The target, a bacterial ArsR/SmtB family transcription factor: MVEQLNDLDATFGALSDPSRRAMLAELTLGERSVSDLAAPLSMSLAGASKHVQVLERAGLVRRRKHGRQQMIALDAARLKRAHDWLDKYRVFWSSAHYALEQALKEEKSDEHGRSA

The starting design, a 68-residue minibinder: SKSEPEKILETSVARVKETNKRVEKLIKKIEKKGGGSPFMIAKVKLLATFLNIRNLWPAVEAREAIDQ

Computed backbone of the complex, before any changes:
């Protein structure tokens, strides 16, 4: 049980950065090279490589050889554990998440309402 | 044309990115008002992380279904 909590800590630590969360989202669309990840996230190749190393160390991605290139692929197992943990305890998070979602809706409505 | 799993993937990816963008704007509003504590900002960032994981999971499931 303690080792599973340490795995969750590593996963949540790696995913505390919005760029790394966006990288995982891109990887759901298919395997990507590091340069293919860097472009849509407006980051340098070196910066993207460092983020990929963080994700790889946390077990959230893995490298696969594709011809001469190294491709980055999503590894869902640790992400599944984090998702299952959040879902198991959703009663404890639900009111805070509802409040955040309402605040995000107000941000979107303010943006569109100001377009006049 | 795109299959249903591919539509789910694109929708979930777009939702994750849009959520990150909106959360950044919310944090800036909190900081600009001067009433937000560092604790409140940390709570927003943590909840944004959890929300993104929940929003990303339908895409992960769709990808696994495609790859089987």
């Amino acid at each position: 049980m303690v080792e599973q909590l340490n795995d969750l800590d590593a996963t949540f630590g790696a995913l505390s950065d919005p760029s790394r969360r966006a990288m995982l989202a891109e990887l759901t669309l298919g395997e990507r090279s590091v340069s293919d990840l860097a472009a849509p996230l407006s980051m340098s190749l070196a910066g993207a490589s460092k983020h990929v190393q963080v994700l790889e160390r946390a077990g959230l991605v893995r490298r696969r050889k594709h011809g001469r290139q190294q491709m980055i692929a999503l590894d869902a197992a640790r992400l599944k554990r984090a998702h299952d943990w959040l879902d198991k305890y959703r009663v404890f998070w639900s009111s805070a998440h509802y409040a955040l979602e309402q605040a995000l809706k107000e941000e979107k409505s303010d943006e569109h309402g100001r377009s006049a | 044309s795109k299959s249903e799993p591919e539509k789910i993937l694109e929708t979930s990816v777009a939702r994750v990115k849009e959520t990150n963008k909106r959360v950044e704007k919310l944090i800036k509003k909190i900081e600009k008002k001067g009433g937000g504590s560092p604790f409140m900002i940390a709570k927003v960032k943590l909840l944004a992380t959890f929300l993104n994981i929940r929003n990303l999971w339908p895409a992960v499931e769709a990808r696994e279904a495609i790859d089987q």

The site was almost entirely helical. The binder's first helix lay across the target's Pro18 to Leu29 stretch and reached the charged region around Glu107. Its second helix faced a largely hydrophobic surface including the target's Leu15, Leu79, Leu86 and Trp93, with Arg21 and His97 alongside. All structures and outcomes here were computed, with each change judged by how a model rated the predicted interface, and nothing was measured.

## Variant 1: V13L

The binder's Val13 rested against the target's Ala25 and Leu29. Leucine came out behind in the prediction. It kept both partners, but binder residues Leu9, Val16 and Lys17 lost contacts, suggesting that the extra bulk nudged the helix away.

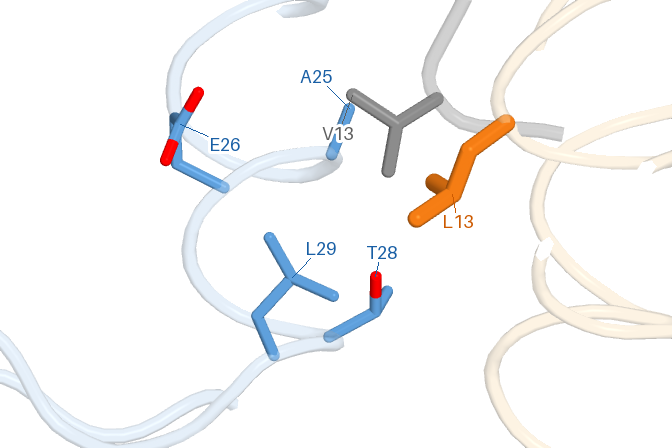
V13L near target Ala25 and Leu29, with the old side chain gray, the new one orange and target residues blue. In every panel, a dashed line is a polar contact in that particular model; the text goes by what most predictions agree on, which may be fewer bonds.

## Variant 2: F50Q

The binder's Phe50 lay among the target's Phe12, Leu86 and Trp93. Glutamine brought a predicted gain and was carried forward. It gave up Phe12 but kept the others and hydrogen-bonded to the target's His97, which probably rewarded a polar tip at this hydrophobic edge.

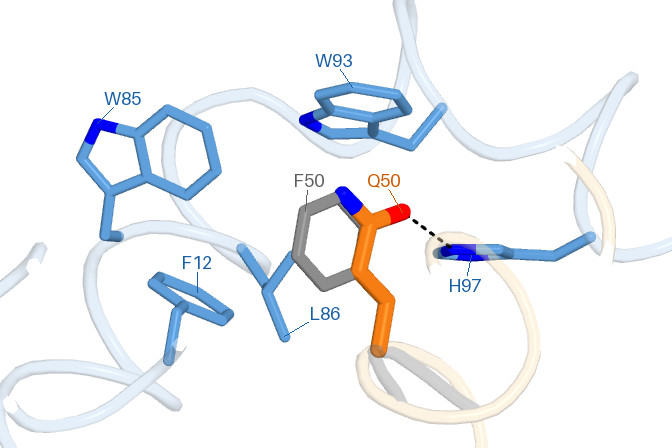
F50Q with target Phe12, Leu86, Trp93 and His97.

## Variant 3: N20D and I53V

The binder's Asn20 hydrogen-bonded to the target's Arg21 and Pro18 backbone, while Ile53 nestled among target residues Phe12, Leu15, Leu79, Ala82, His83 and Leu86. Predicted affinity increased, and both changes were kept. Asp20 traded the backbone bond for a salt bridge with Arg21, and Val53 let go of Phe12 and Leu79. Charge pairing is a plausible reason, though neither change was tested alone.

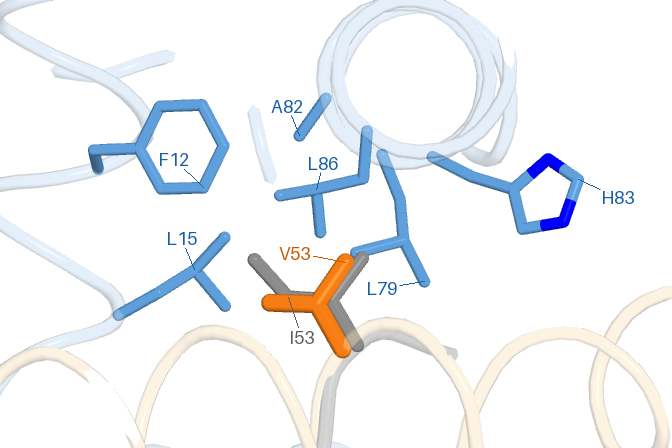
I53V with target Phe12, Leu15, Leu79, His83 and Leu86.

## Variant 4: Q50I

The binder's Gln50 touched the target's Leu86 and Trp93 and hydrogen-bonded to His97. Isoleucine gave a predicted loss. It reached the same residues but, like phenylalanine, could not form the hydrogen bond, which likely explained the drop.

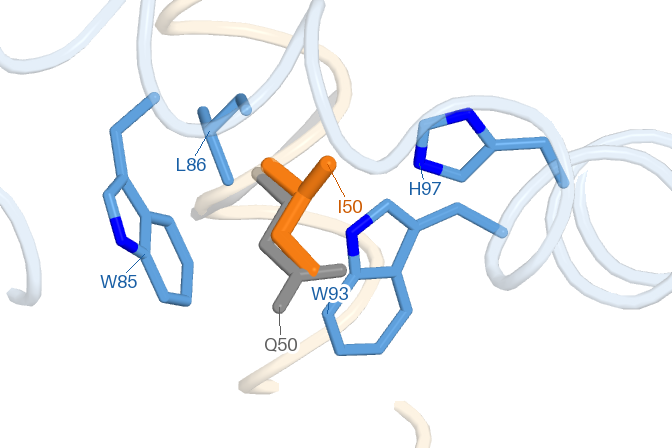
Q50I with target Leu86, Trp93 and His97.

## Variant 5: D20E and V44P

The binder's Asp20 met the target's Pro18 and Arg21, while Val44 only grazed Leu100. Predicted affinity decreased sharply. Glu20 kept the salt bridge but left Pro18, and Pro44 made no lasting contact. Proline may have distorted the second helix, although the longer acid could also have contributed.

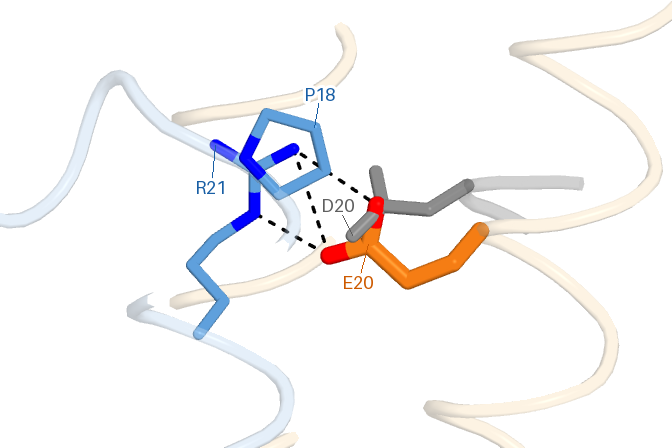
D20E with target Pro18 and Arg21.

## Variant 6: R22W and V60H

The binder's Arg22 lay along the target's Leu104 and Lys108 and formed salt bridges with Glu107 and Glu111; Val60 touched target Leu74, Ala76 and Leu79. The pair was predicted to be very damaging. Trp22 kept those neighbors without the charge pairing, and His60 lost Leu79. Either mismatch in polarity could have been responsible.

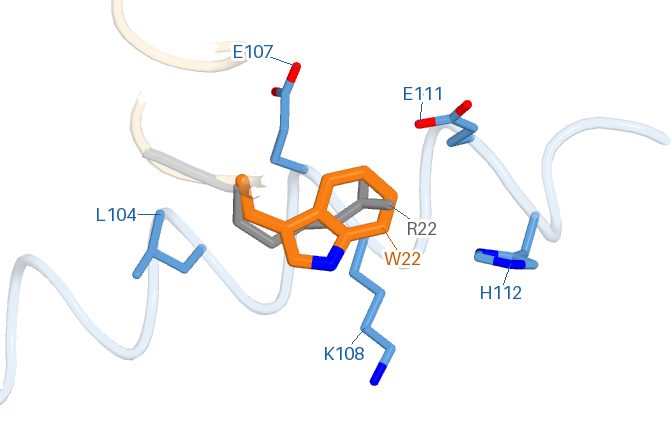
R22W with target Leu104, Glu107, Lys108 and Glu111.

## Variant 7: K17Y and K43Q

The binder's Lys17 formed a salt bridge with the target's Glu26, whereas Lys43 had no stable partner. This variant came out ahead in the prediction and became the running best. Tyr17 hydrogen-bonded to Glu26 and laid its ring against the target's Ala22 and Leu41, while Gln43 stayed unengaged. The added packing seems the likelier cause, though it was not isolated.

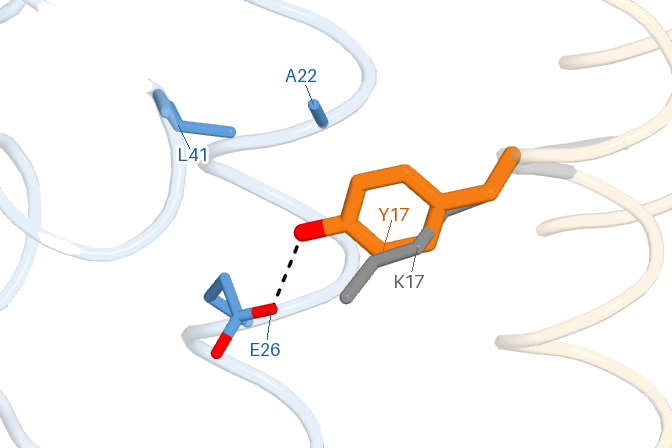
K17Y with target Ala22, Glu26 and Leu41.

## Variant 8: G36E and L47M

The binder's Gly36 sat in the loop, clear of the target, and Leu47 touched the target's Trp93 and Ala96. The result was a predicted loss. Met47 additionally reached target Leu100 and Glu36 found no partner, so their contacts offered no explanation; the loop may have needed glycine's flexibility.

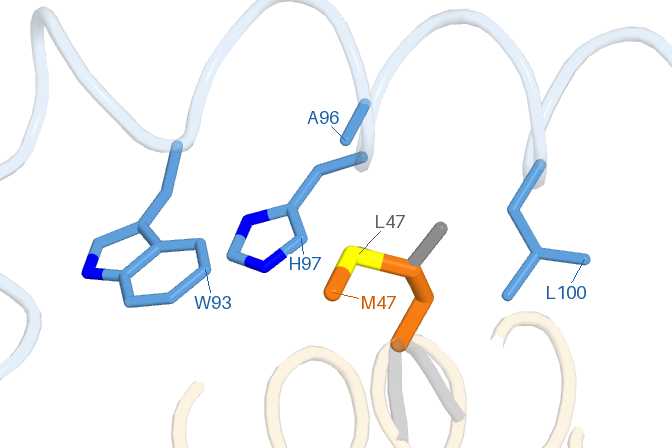
L47M with target Trp93, Ala96 and Leu100.

## Variant 9: T49I and Q50I

The binder's Thr49 touched the target's Leu15 and Ser16 and hydrogen-bonded to Arg21, while Gln50 bonded to His97. The double change fell far behind in the prediction. Both isoleucines kept some packing but neither could hydrogen-bond, probably leaving the target's polar groups less well satisfied.

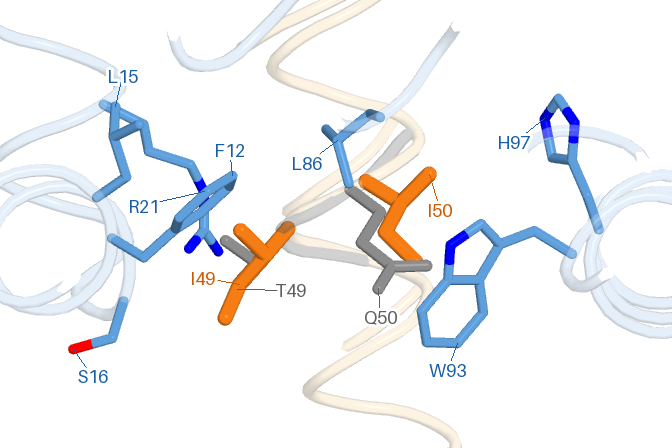
T49I and Q50I with target Leu15, Arg21, Trp93 and His97.

## Variant 10: K29R and T49I

The binder's Lys29 paired with the target's Asp110, and Thr49 with Arg21. A large predicted loss followed. Arg29 moved to the target's Glu107 without forming a salt bridge, and Ile49 again lacked the hydrogen bond. The shared T49I made position 49 a suspect.

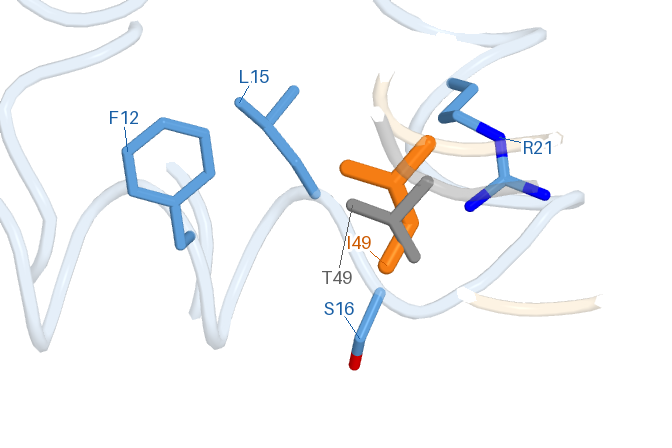
T49I with target Leu15, Ser16 and Arg21.

## Variant 11: Q50I

This change returned alone, now with Tyr17 and Gln43 present and the binder's Gln50 still bonded to the target's His97. Predicted affinity decreased. Ile50 preserved the packing without the bond, reinforcing the inference that the amide mattered.

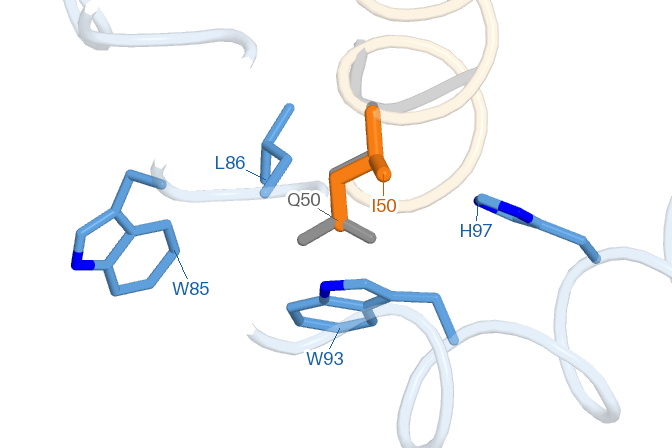
Q50I with target Leu86, Trp93 and His97.

## Variant 12: K29R

The binder's Lys29, partner of the target's Asp110, was now changed alone. Arginine was predicted to be tolerated, with essentially no difference, and lysine stayed. Arg29 formed a salt bridge with the target's Glu107 instead, so either acid apparently served.

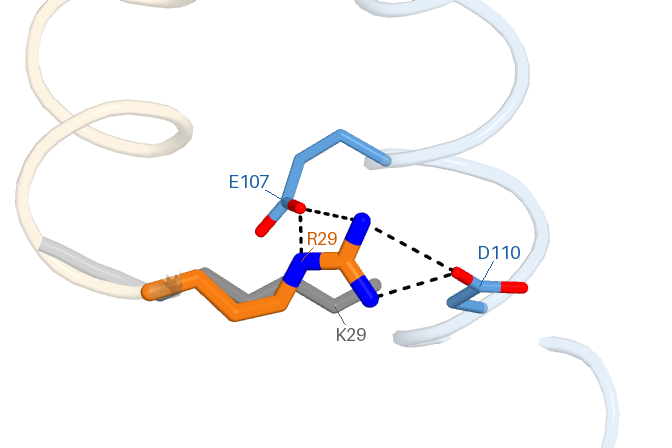
K29R with target Glu107 and Asp110.

## Variant 13: Y17V and L47Y

The binder's Tyr17 engaged the target's Ala22, Glu26 and Leu41, and Leu47 touched Trp93 and Ala96. Predicted affinity dropped steeply. Val17 held none of those contacts, while Tyr47 kept leucine's partners. Valine was probably too short, though crowding at position 47 could not be excluded.

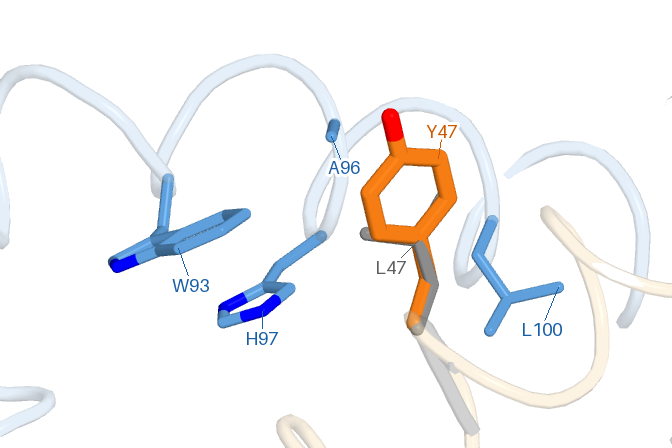
L47Y with target Trp93 and Ala96.

## Variant 14: T49I

The binder's Thr49, beside the target's Leu15 and Ser16 and bonded to Arg21, was this time the only residue changed. The substitution was predicted to be highly damaging. Ile49 kept the packing but lost the bond, pointing to the hydroxyl as the important feature. This change alone could account for the large losses in variants 9 and 10.

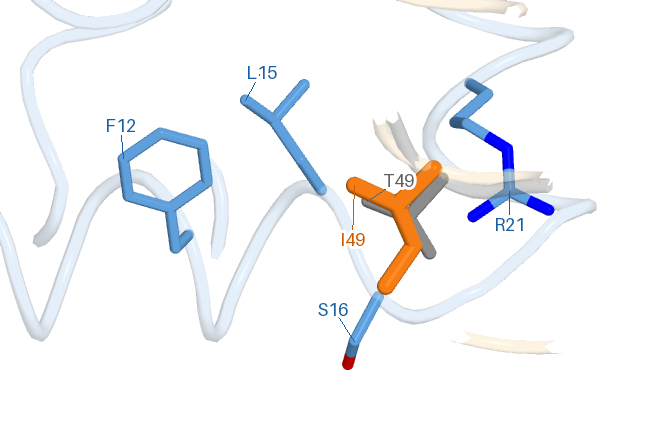
T49I with target Leu15, Ser16 and Arg21.

## Variant 15: D20N and V53A

The binder's Asp20 paired with the target's Arg21, and Val53 sat against Leu15, Ala82, His83 and Leu86. The variant came out well behind in the prediction. Asn20 restored its original hydrogen bonds in place of the salt bridge, and Ala53 only brushed Leu15 and Leu86. An underfilled pocket and the missing charge may both have counted.

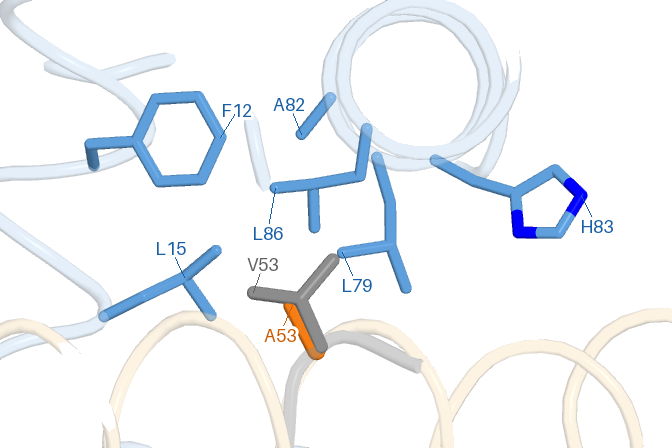
V53A with target Leu15, Ala82, His83 and Leu86.

## Variant 16: L51F and R63K

The binder's Leu51 touched the target's His97, Leu100 and Glu101, while Arg63 hydrogen-bonded to the backbone of target Thr28 and Leu29. Together the changes gave a large predicted loss. Phe51 lost Leu100, and Lys63 merely touched Leu29. Arginine's broad guanidinium may suit that backbone better, but the two effects were not separated.

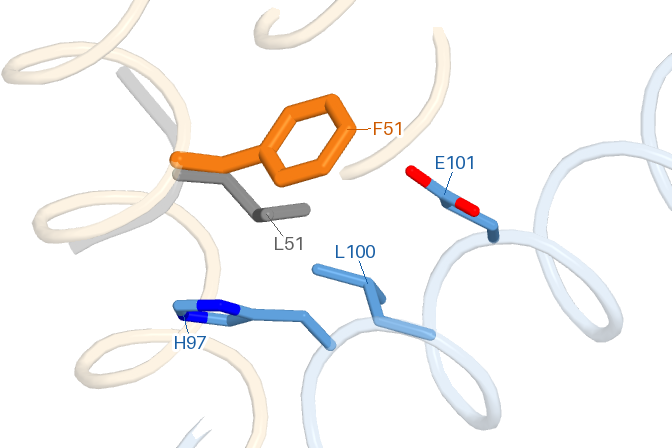
L51F with target His97, Leu100 and Glu101.

## Variant 17: L47V and W57Q

The binder's Leu47 met the target's Trp93 and Ala96, and Trp57 covered Ala76, Leu79, Lys80 and His83. Predicted affinity decreased greatly. The binder could not be placed with confidence, so no new contacts could be read. Shrinking both hydrophobic side chains plausibly removed too much buried surface.

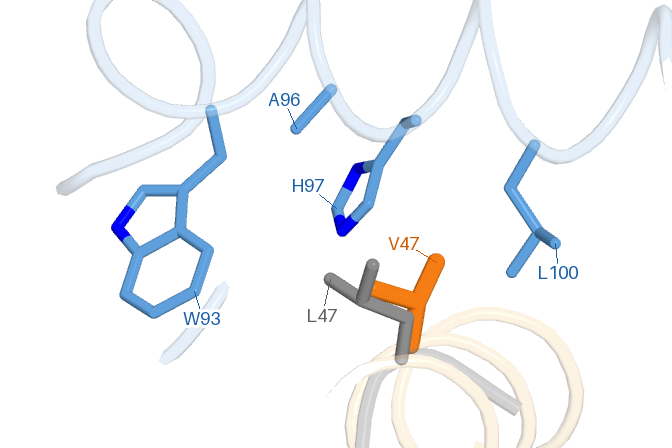
L47V with target Trp93 and Ala96.

## Variant 18: D20H and R22E

The binder's Asp20 and Arg22 formed salt bridges with the target's Arg21 and Glu111, respectively. The pair was predicted to be damaging. His20 still touched target Pro18, and Glu22 target Leu104 and Lys108, but both bridges disappeared, suggesting poorer charge complementarity.

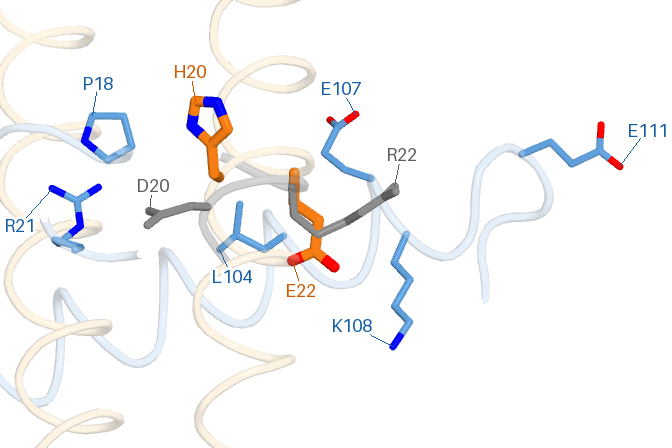
D20H and R22E with target Pro18, Arg21, Lys108 and Glu111.

## Variant 19: D20N and L51I

The binder's Asp20 paired with the target's Arg21, and Leu51 lay against His97, Leu100 and Glu101. The prediction put this variant far behind. Asn20 again exchanged the salt bridge for hydrogen bonds, and Ile51 lost Glu101. Either the neutral amide or isoleucine's different branching could have been costly.

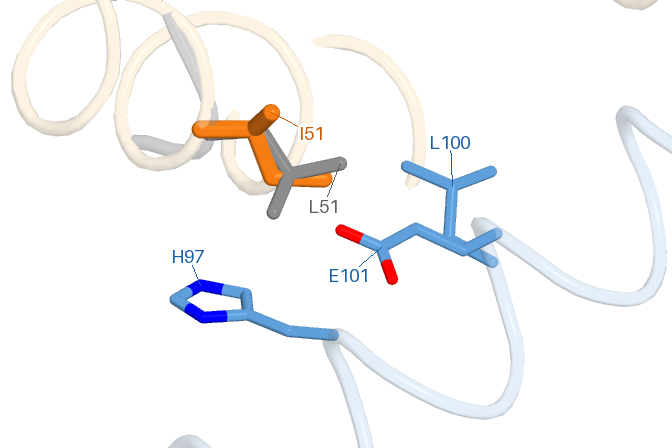
L51I with target His97, Leu100 and Glu101.

## The final design

Variant 7 was the best overall, carrying K17Y, N20D, K43Q, F50Q and I53V. It came out far ahead of the start in the prediction, with a confidently modelled interface.

Its sequence: SKSEPEKILETSVARVYETDKRVEKLIKKIEKKGGGSPFMIAQVKLLATQLNVRNLWPAVEAREAIDQ

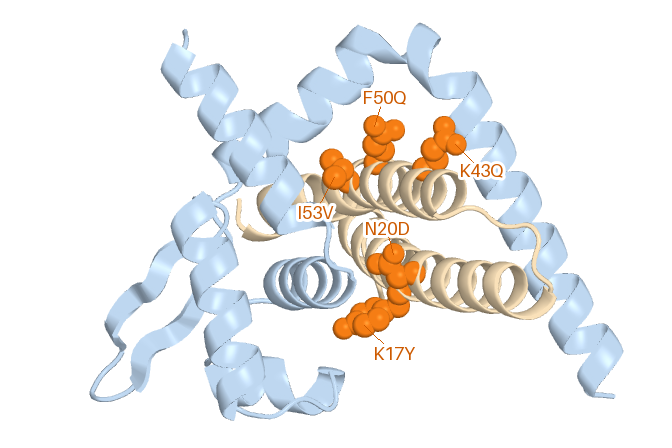
The final complex, with the target pale blue, the binder pale orange and side chains that differ from the start as orange spheres.

## What this target wants

The predictions favored hydrophobic packing edged by specific polar partners. The clearest preferences were the binder's Thr49, bonded to the target's Arg21, and Gln50, bonded to the target's His97. Isoleucine was disfavored at both positions, and phenylalanine at 50. Binder position 13 preferred valine to the larger leucine, while 29 accepted either lysine or arginine.

The remaining evidence came from paired changes and is less certain. On the binder's first helix, the predictions favored tyrosine at 17 to combine packing with a hydrogen bond, aspartate at 20 facing the target's Arg21, and arginine at 22 facing the target's acidic patch. On the second, they favored leucines at 47 and 51, valines at 53 and 60, a broad tryptophan at 57, and arginine at 63 to engage the target's backbone. They argued against proline within that helix, shrinking its hydrophobic anchors too far, and giving up charge pairs or side-chain hydrogen bonds for packing alone.